Mutating a nanobody against a Mycena glycoside hydrolase family 81 protein

Target sequence: MRFSATLAVLASVVGFATAADNRLLYQLPSSETPVSFAVAFGNACASYAPALGAGLTFRYFQVQPGNFQGQNTETQAKIFCSFQDAAGVASLFTNEVATSVGATAL

Starting nanobody: EVQLVESGGGVVQPGGSLRLSCAASGFSDSYPMLYWYRQAAGIERELIAAITTNGALGYVDSVKGRFTISRDNSENTMYLQMNSLRAEDTGLYYCATETTFYDDTDDIYWGQGTLVTVSS

This is the structural model for those sequences.
Amino acid sequence: MRFSATLAVLASVVGFATAADNRLLYQLPSSETPVSFAVAFGNACASYAPALGAGLTFRYFQVQPGNFQGQNTETQAKIFCSFQDAAGVASLFTNEVATSVGATAL
Amino acid sequence: EVQLVESGGGVVQPGGSLRLSCAASGFSDSYPMLYWYRQAAGIERELIAAITTNGALGYVDSVKGRFTISRDNSENTMYLQMNSLRAEDTGLYYCATETTFYDDTDDIYWGQGTLVTVSS
């Protein structure tokens, strides 16, 4: 079984019906903007050694500025960090990676 | 449906320059962040640059001062100007955008990538 790049139209219909929200709310480090944090968090996620050492493959990350009400767009973000196994089963490392780059769970 | 098409890759000498383009279709310019990634053979994709709709910029240290990300919202196009290229910049370059899906499904949109080869 292999992940391949696939147009999302069909997947979005199925995923929309069964999807869970994996985003967690974090306070960004005071030294970071949302965009600078996205670069730091995204790279820390993609290179996260415990996941890679377990044989998982980086899937994707997300940094969306602001809280779930659209407020605090310069200081908070909804984030996640996702890996997958050979069968396509996802594992999240959001808390570990966010902490490693200085963000604080809210 | 979102489609991303990268272009502008090629073979260049060390110290040379290239300008990559990412043309997007099927999404509005209200996506808050756009990204450039690169992938060398045998390595995971590396996020190297990000830009917001308001023009805020982010880079990894290895490309700061050499690469410039920009966007033209009227054309739904993002660019990566790459100067002072080095052999370690060789790889497949992808653009990516945020997705509206936050679950375990495989819903990220990647382009096909554009190959950059920096060889002496």

The site on this glycoside hydrolase includes a helix bearing Val35, Ala38 and Val39, a strand from Phe58 to Pro65, and a loop around Asn22. All structures and binding outcomes here are computer predictions, not measurements. Numbering runs sequentially along each chain, without an antibody scheme. Every step mutates the running best binder, initially the starting nanobody, whose binding loops are CDR1, CDR2 and CDR3.

Step 1. In CDR3, Tyr102 lies against target Asp21, Arg23, Gln62, Gln64 and Phe80, while Thr105 grazes target Arg59. Would tyrosine 102 to aspartate with threonine 105 to tyrosine be worth keeping?

Result: No, predicted binding declines sharply, and no reliable pose emerges. Losing the ring's broad packing is a plausible cause.

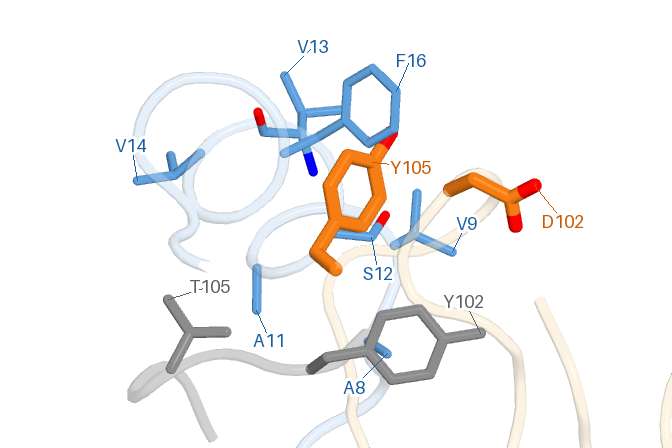
Tyrosine 102 to aspartate and threonine 105 to tyrosine, overlaid on the earlier pose, with old side chains gray, new ones orange, and target residues including Ser12 and Phe16 blue. These views use one predicted model apiece and draw its polar contacts as dashes; a bond that most other predictions lack is treated as absent in the text.

Step 2. CDR3's Asp106 brushes target Ser4 and Arg59. What happens to affinity with aspartate 106 to proline?

Result: Predicted affinity falls, and the binder's placement becomes uncertain. Proline may constrain this version of the loop unfavorably.

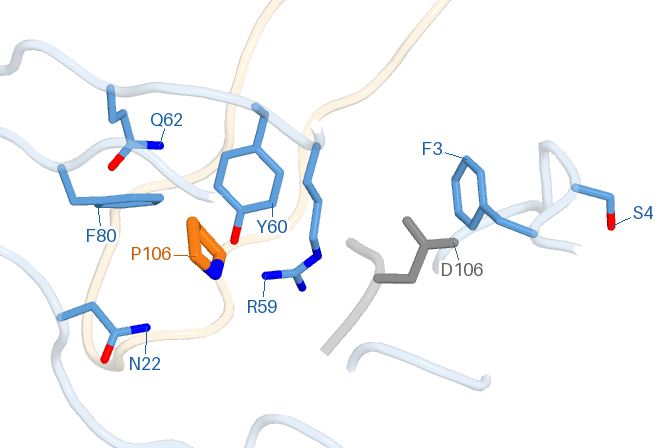
Aspartate 106 to proline, overlaid near target Ser4 and Arg59.

Step 3. CDR2's Gly58 skims target Val35 and Val39, and CDR3's Phe101 skims target Tyr60 and Gln62. Does glycine 58 to methionine with phenylalanine 101 to isoleucine weaken binding, as my colleague thinks?

Result: Yes, predicted binding is far poorer, with no dependable pose. Methionine may crowd the target helix.

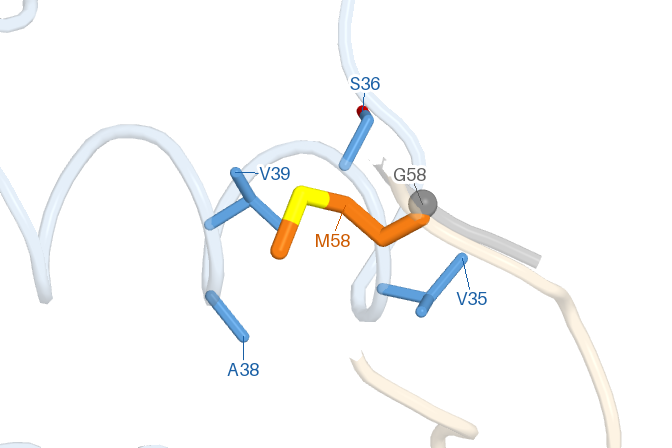
Glycine 58 to methionine, overlaid near target Val35 and Val39.

Step 4. Binder Phe101 grazes the target strand, while binder Tyr102 spans strand and loop. Is the interaction likely to be reinforced by phenylalanine 101 to valine with tyrosine 102 to aspartate?

Result: No, it is predicted to be badly undermined. The pose is again unresolved, casting suspicion on the mutation shared with step 1.

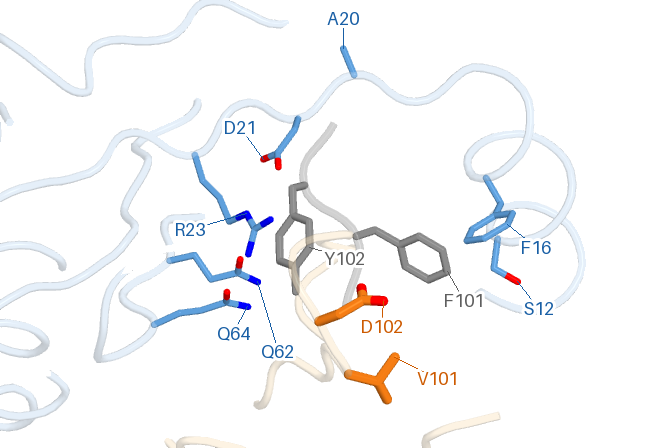
Phenylalanine 101 to valine and tyrosine 102 to aspartate, overlaid near target Asp21, Arg23 and Gln62.

Step 5. CDR1's Met33 rests on target Val35 and Ala38, and CDR3's Glu98 on target Gln62. What does methionine 33 to phenylalanine with glutamate 98 to asparagine do to the interaction?

Result: It tightens the modelled interaction, and both mutations carry forward. Binder Phe33 additionally reaches target Pro34, Val63 and Pro65, a nonpolar patch that probably suits a broad ring. Binder Asn98 hydrogen-bonds to target Phe61's backbone, and binder Phe101's backbone to target Gln62. Either mutation could be responsible.

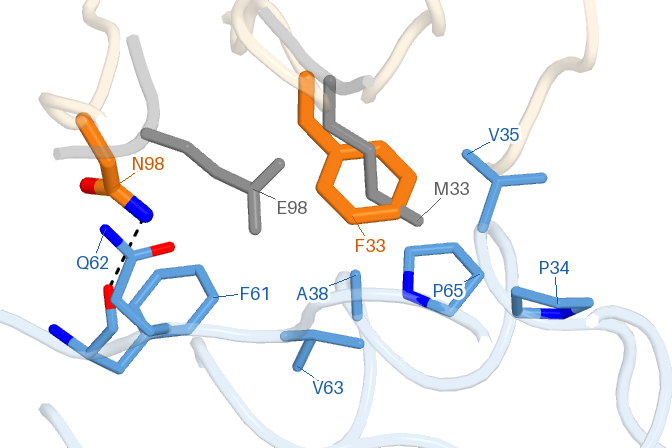
Methionine 33 to phenylalanine and glutamate 98 to asparagine, with target Pro34, Val35, Phe61 and Pro65.

Step 6. CDR3's Ile108 leans on target Tyr60. Would isoleucine 108 to methionine be worth keeping?

Result: Yes, predicted binding improves, so it stays. Methionine contacts both target Phe58 and Tyr60, probably because its longer, flexible chain can reach across the two rings.

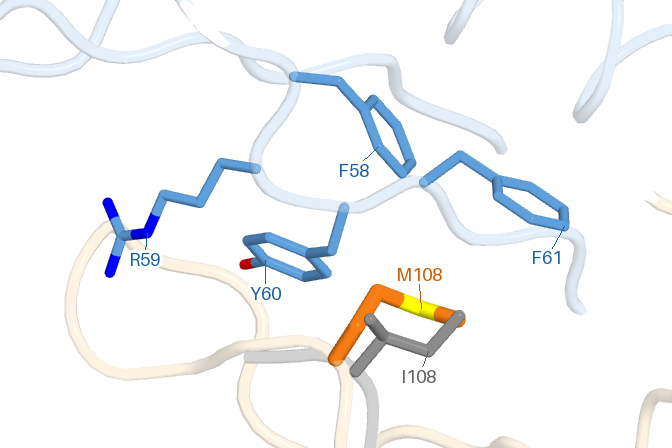
Isoleucine 108 to methionine, with target Phe58 and Tyr60.

Step 7. Binder Tyr102 contacts target Asp21, Asn22, Arg23 and Gln64; CDR3's Asp107 brushes target Arg59 and Tyr60. What happens to affinity with tyrosine 102 to aspartate and aspartate 107 to arginine?

Result: Computed affinity falls. The new aspartate holds no lasting contact, the arginine only grazes target Tyr60, and binder Thr99, Asp103 and Asp104 lose backbone hydrogen bonds. The tyrosine may brace the whole loop.

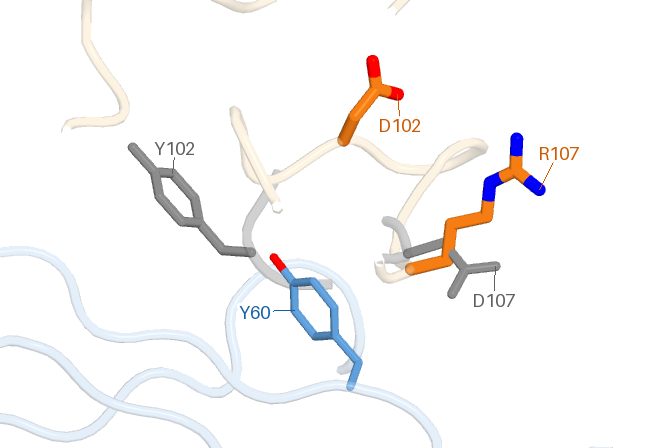
Tyrosine 102 to aspartate and aspartate 107 to arginine, with target Tyr60 and the old binder overlaid.

Step 8. Binder Phe33 covers the nonpolar patch, and binder Phe101's backbone bonds to target Gln62. Is my colleague right that phenylalanine 33 to lysine with phenylalanine 101 to histidine weakens binding?

Result: Yes, predicted binding is much weaker, without a trustworthy pose. Burying lysine's charge against nonpolar residues is probably costly.

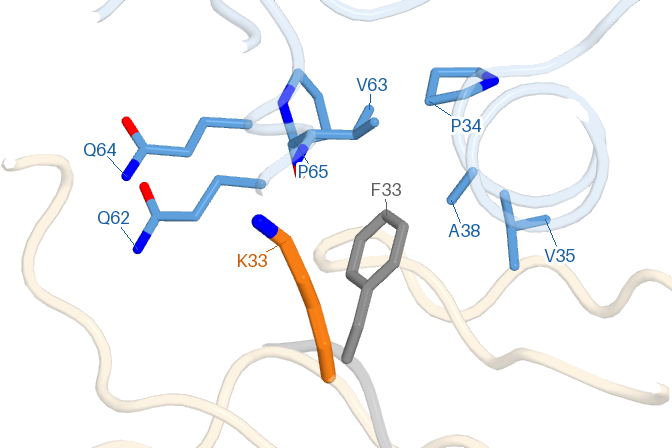
Phenylalanine 33 to lysine, overlaid near target Pro34, Val35 and Ala38.

Step 9. CDR1's Tyr31 touches target Gln62, while binder Asn98 meets target Tyr60 and Phe61. Is tyrosine 31 to phenylalanine with asparagine 98 to serine likely to reinforce the interaction?

Result: No, the modelled interaction is severely undermined. Phenylalanine finds no stable contact, and serine only skims the target strand. The missing hydroxyl and serine's shorter reach may both matter.

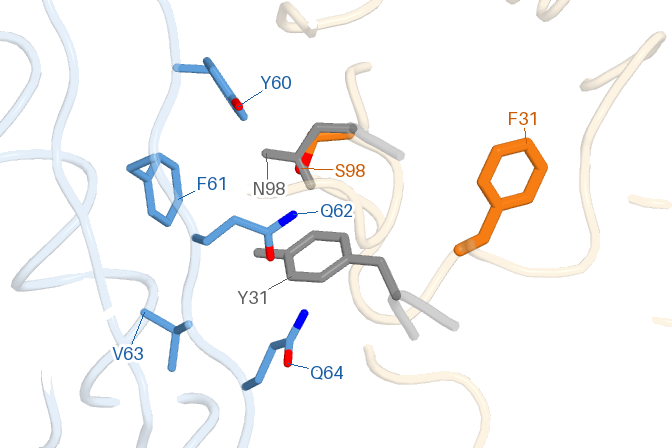
Tyrosine 31 to phenylalanine and asparagine 98 to serine, with target Tyr60 through Gln64.

Step 10. CDR2's Leu57 grazes target Val35, and CDR3's Thr100 grazes target Gln62 and Gln64. What does leucine 57 to threonine with threonine 100 to aspartate do to the interaction?

Result: It tightens the predicted interaction, and both are kept. Both positions remain peripheral; binder Pro32 meets target Pro65, while binder Ala56 leaves target Val35. These contacts do not explain the gain.

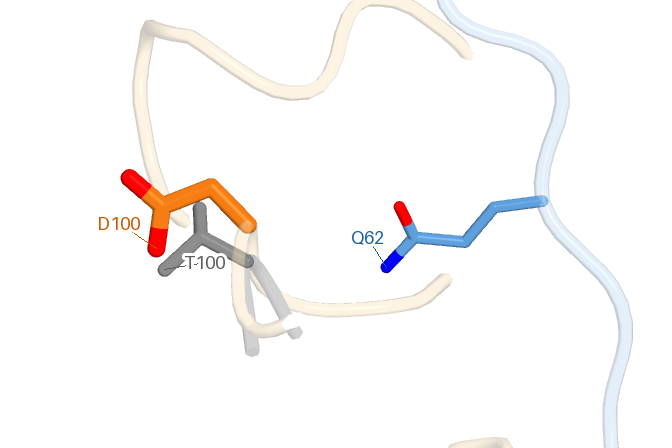
Threonine 100 to aspartate, with target Gln62.

Step 11. CDR2's Ala50 brushes target Val35 and Val39, and binder Met108 lies on target Phe58 and Tyr60. Would alanine 50 to phenylalanine with methionine 108 to leucine be worth adopting?

Result: No, predicted binding declines steeply, leaving no reliable pose. The ring may crowd the helix, and leucine may lack methionine's reach.

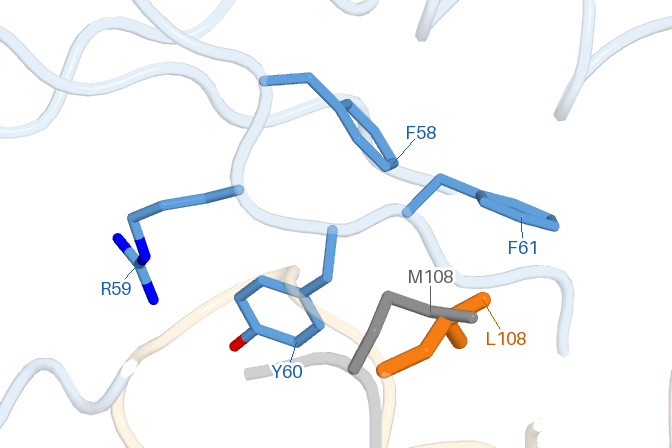
Methionine 108 to leucine, overlaid near target Phe58 and Tyr60.

Step 12. CDR3's Asp103 touches target Ala20 and makes a backbone hydrogen bond to target Tyr60. How does affinity respond to aspartate 103 to tyrosine?

Result: Predicted affinity falls. Tyrosine finds no steady partner, and binder Tyr31 and Asn98 lose strand contacts, although binder Thr105 gains a bond to target Arg59. The added bulk may shift the binder.

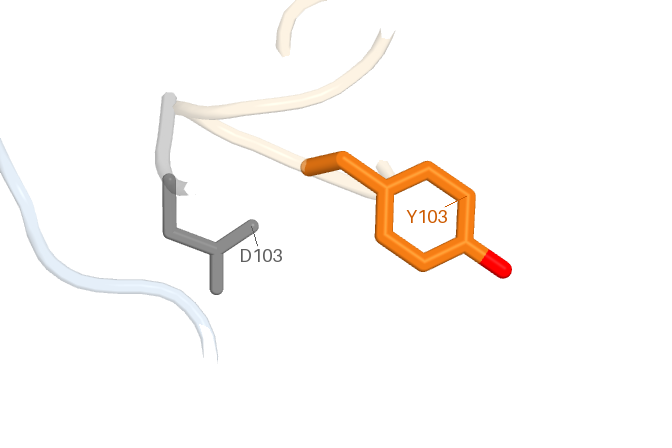
Aspartate 103 to tyrosine, with the old binder overlaid and no target residue near enough to draw.

Step 13. The backbones of binder Thr99 and Asp103 bond to target Gln62 and Tyr60, respectively. Does threonine 99 to valine with aspartate 103 to phenylalanine bind more poorly, as my colleague suspects?

Result: Yes, predicted binding is poorer. Phenylalanine keeps the backbone bond and spreads over target Ala19 to Asp21, but valine loses hold of target Gln62, which may outweigh that packing.

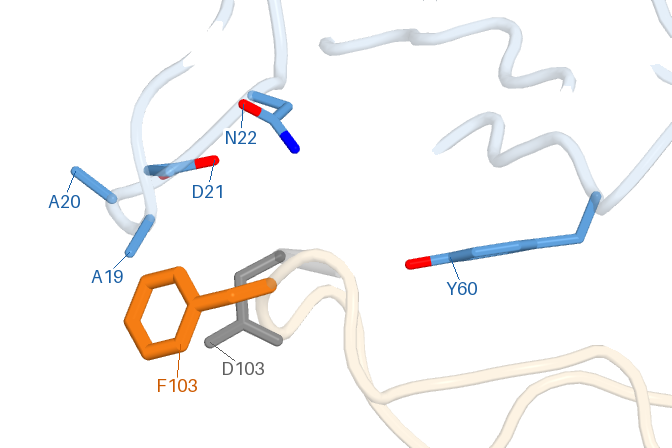
Aspartate 103 to phenylalanine, with target Ala19, Ala20, Asp21 and Tyr60.

Step 14. Binder Tyr31 lies against target Gln62 and Gln64 and bonds to target Val63's backbone; binder Thr105 skims target Arg59. Would tyrosine 31 to proline with threonine 105 to tyrosine reinforce the interaction?

Result: No, it is predicted to weaken, despite a new salt bridge from binder Asp107 to target Arg59. Neither new residue holds a contact, and losing Tyr31's hydrogen bond probably contributes.

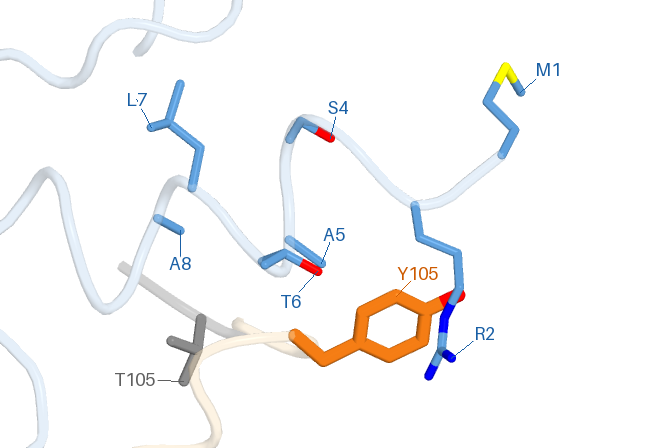
Threonine 105 to tyrosine, with target Ser4 through Ala8.

Step 15. Binder Asn98 rests on target Gln62, and binder Asp107 grazes target Arg59 and Tyr60. What does asparagine 98 to lysine with aspartate 107 to glutamate do?

Result: It loosens the modelled interaction. Lysine contacts target Tyr60 and Gln62, while glutamate has no steady partner. Binder Phe101 gains strand contacts but binder Tyr31 and Pro32 lose some, suggesting that the longer lysine displaces CDR1.

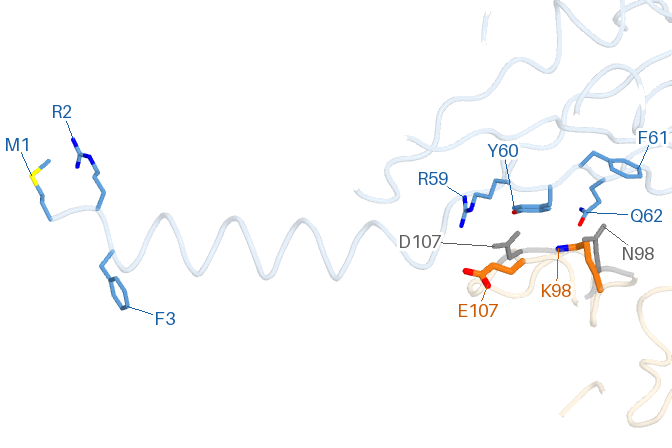
Asparagine 98 to lysine and aspartate 107 to glutamate, with target Arg59 through Gln62.

Step 16. Binder Gly58 brushes the target helix; CDR3's Asp104 hydrogen-bonds to target Asn22 and forms a salt bridge with target Arg59. Would glycine 58 to isoleucine with aspartate 104 to alanine be worth keeping?

Result: No, predicted binding declines greatly, and the pose is uncertain. Alanine cannot pair with arginine's charge, though crowding by isoleucine could also be responsible.

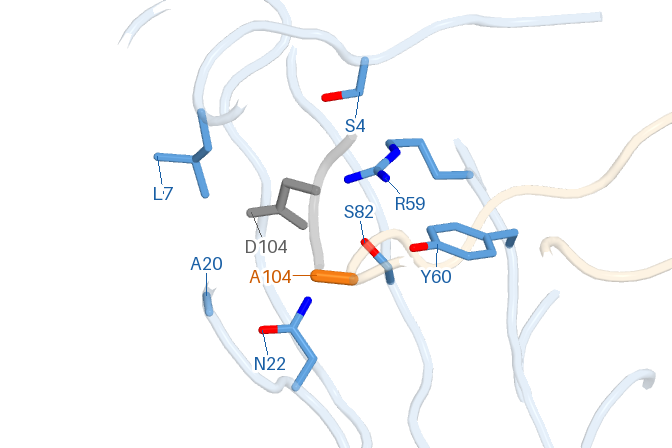
Aspartate 104 to alanine, overlaid near target Asn22 and Arg59.

Step 17. Binder Asp106 now makes a backbone hydrogen bond to target Arg59. What happens to affinity when aspartate 106 to proline enters this running best?

Result: Predicted affinity holds about steady, and the mutation is not adopted. Proline keeps the bond and adds contact with target Tyr60, perhaps offsetting contacts lost by binder Tyr31 and Phe33. Comparison with step 2 suggests its effect depends on the surrounding sequence.

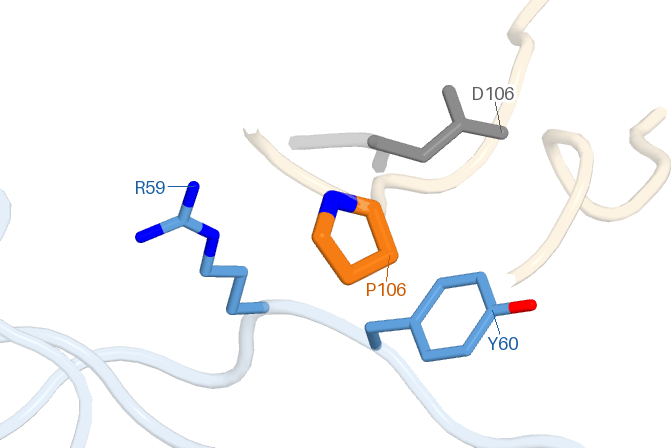
Aspartate 106 to proline, with target Arg59 and Tyr60.

Step 18. Binder Ala50 skims target Val35 and Val39, and binder Asp107 skims target Arg59 and Tyr60. Is my colleague right that alanine 50 to valine with aspartate 107 to leucine weakens binding?

Result: Yes, computed binding is weaker. Valine meets target Val39 and leucine meets target Arg59, but binder Pro32 and Thr52 lose their packing. Extra bulk by the helix, or lost charge near the arginine, may be the cost.

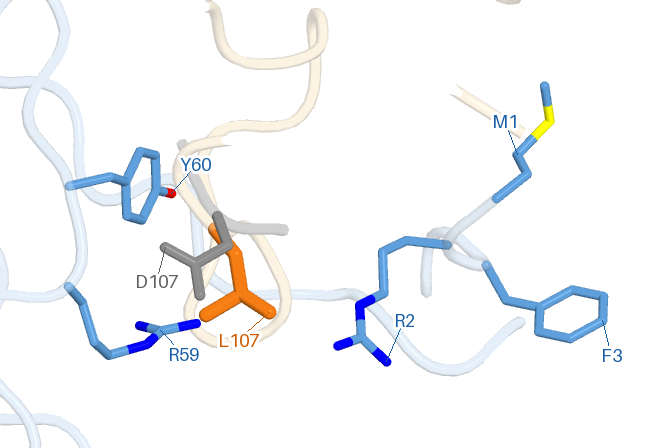
Aspartate 107 to leucine, with target Arg59 and Tyr60.

The overall best combines the mutations of steps 5, 6 and 10 and is predicted to bind far better than the start.

Final nanobody: EVQLVESGGGVVQPGGSLRLSCAASGFSDSYPFLYWYRQAAGIERELIAAITTNGATGYVDSVKGRFTISRDNSENTMYLQMNSLRAEDTGLYYCATNTDFYDDTDDMYWGQGTLVTVSS

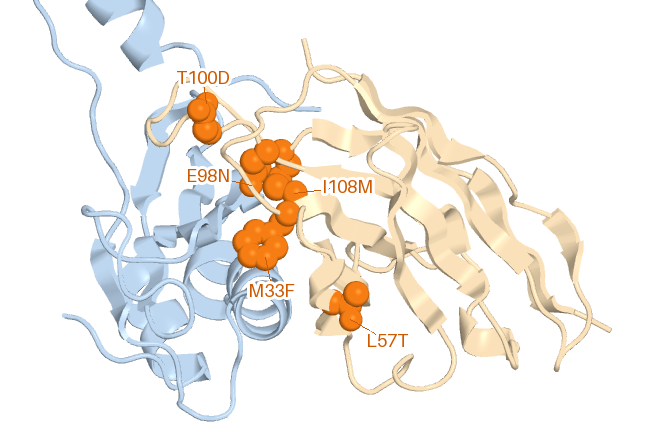
The final complex, with the target pale blue, the binder pale orange and the mutated side chains as orange spheres.

The predictions favor a binder that follows the target strand while holding the neighboring helix and loop. For packing, they favor an aromatic ring at binder position 33 over the nonpolar patch, flexible Met108 against target Phe58 and Tyr60, and Tyr102 against target Asp21, Arg23 and Phe80. Binder Tyr35, Leu47 and Thr52 also contribute packing but are untested.

For polar contacts, they favor binder Tyr31 and a compact amide at position 98 beside target Gln62, aspartate at 103, and an acid at 104 facing target Arg59, supported by CDR3's backbone hydrogen bonds. They disfavor charge at binder positions 33 and 102, rings at 103, and added bulk at 50 and 58. Most of these preferences are inferred from paired mutations; only methionine over isoleucine at 108 and aspartate over tyrosine at 103 are isolated.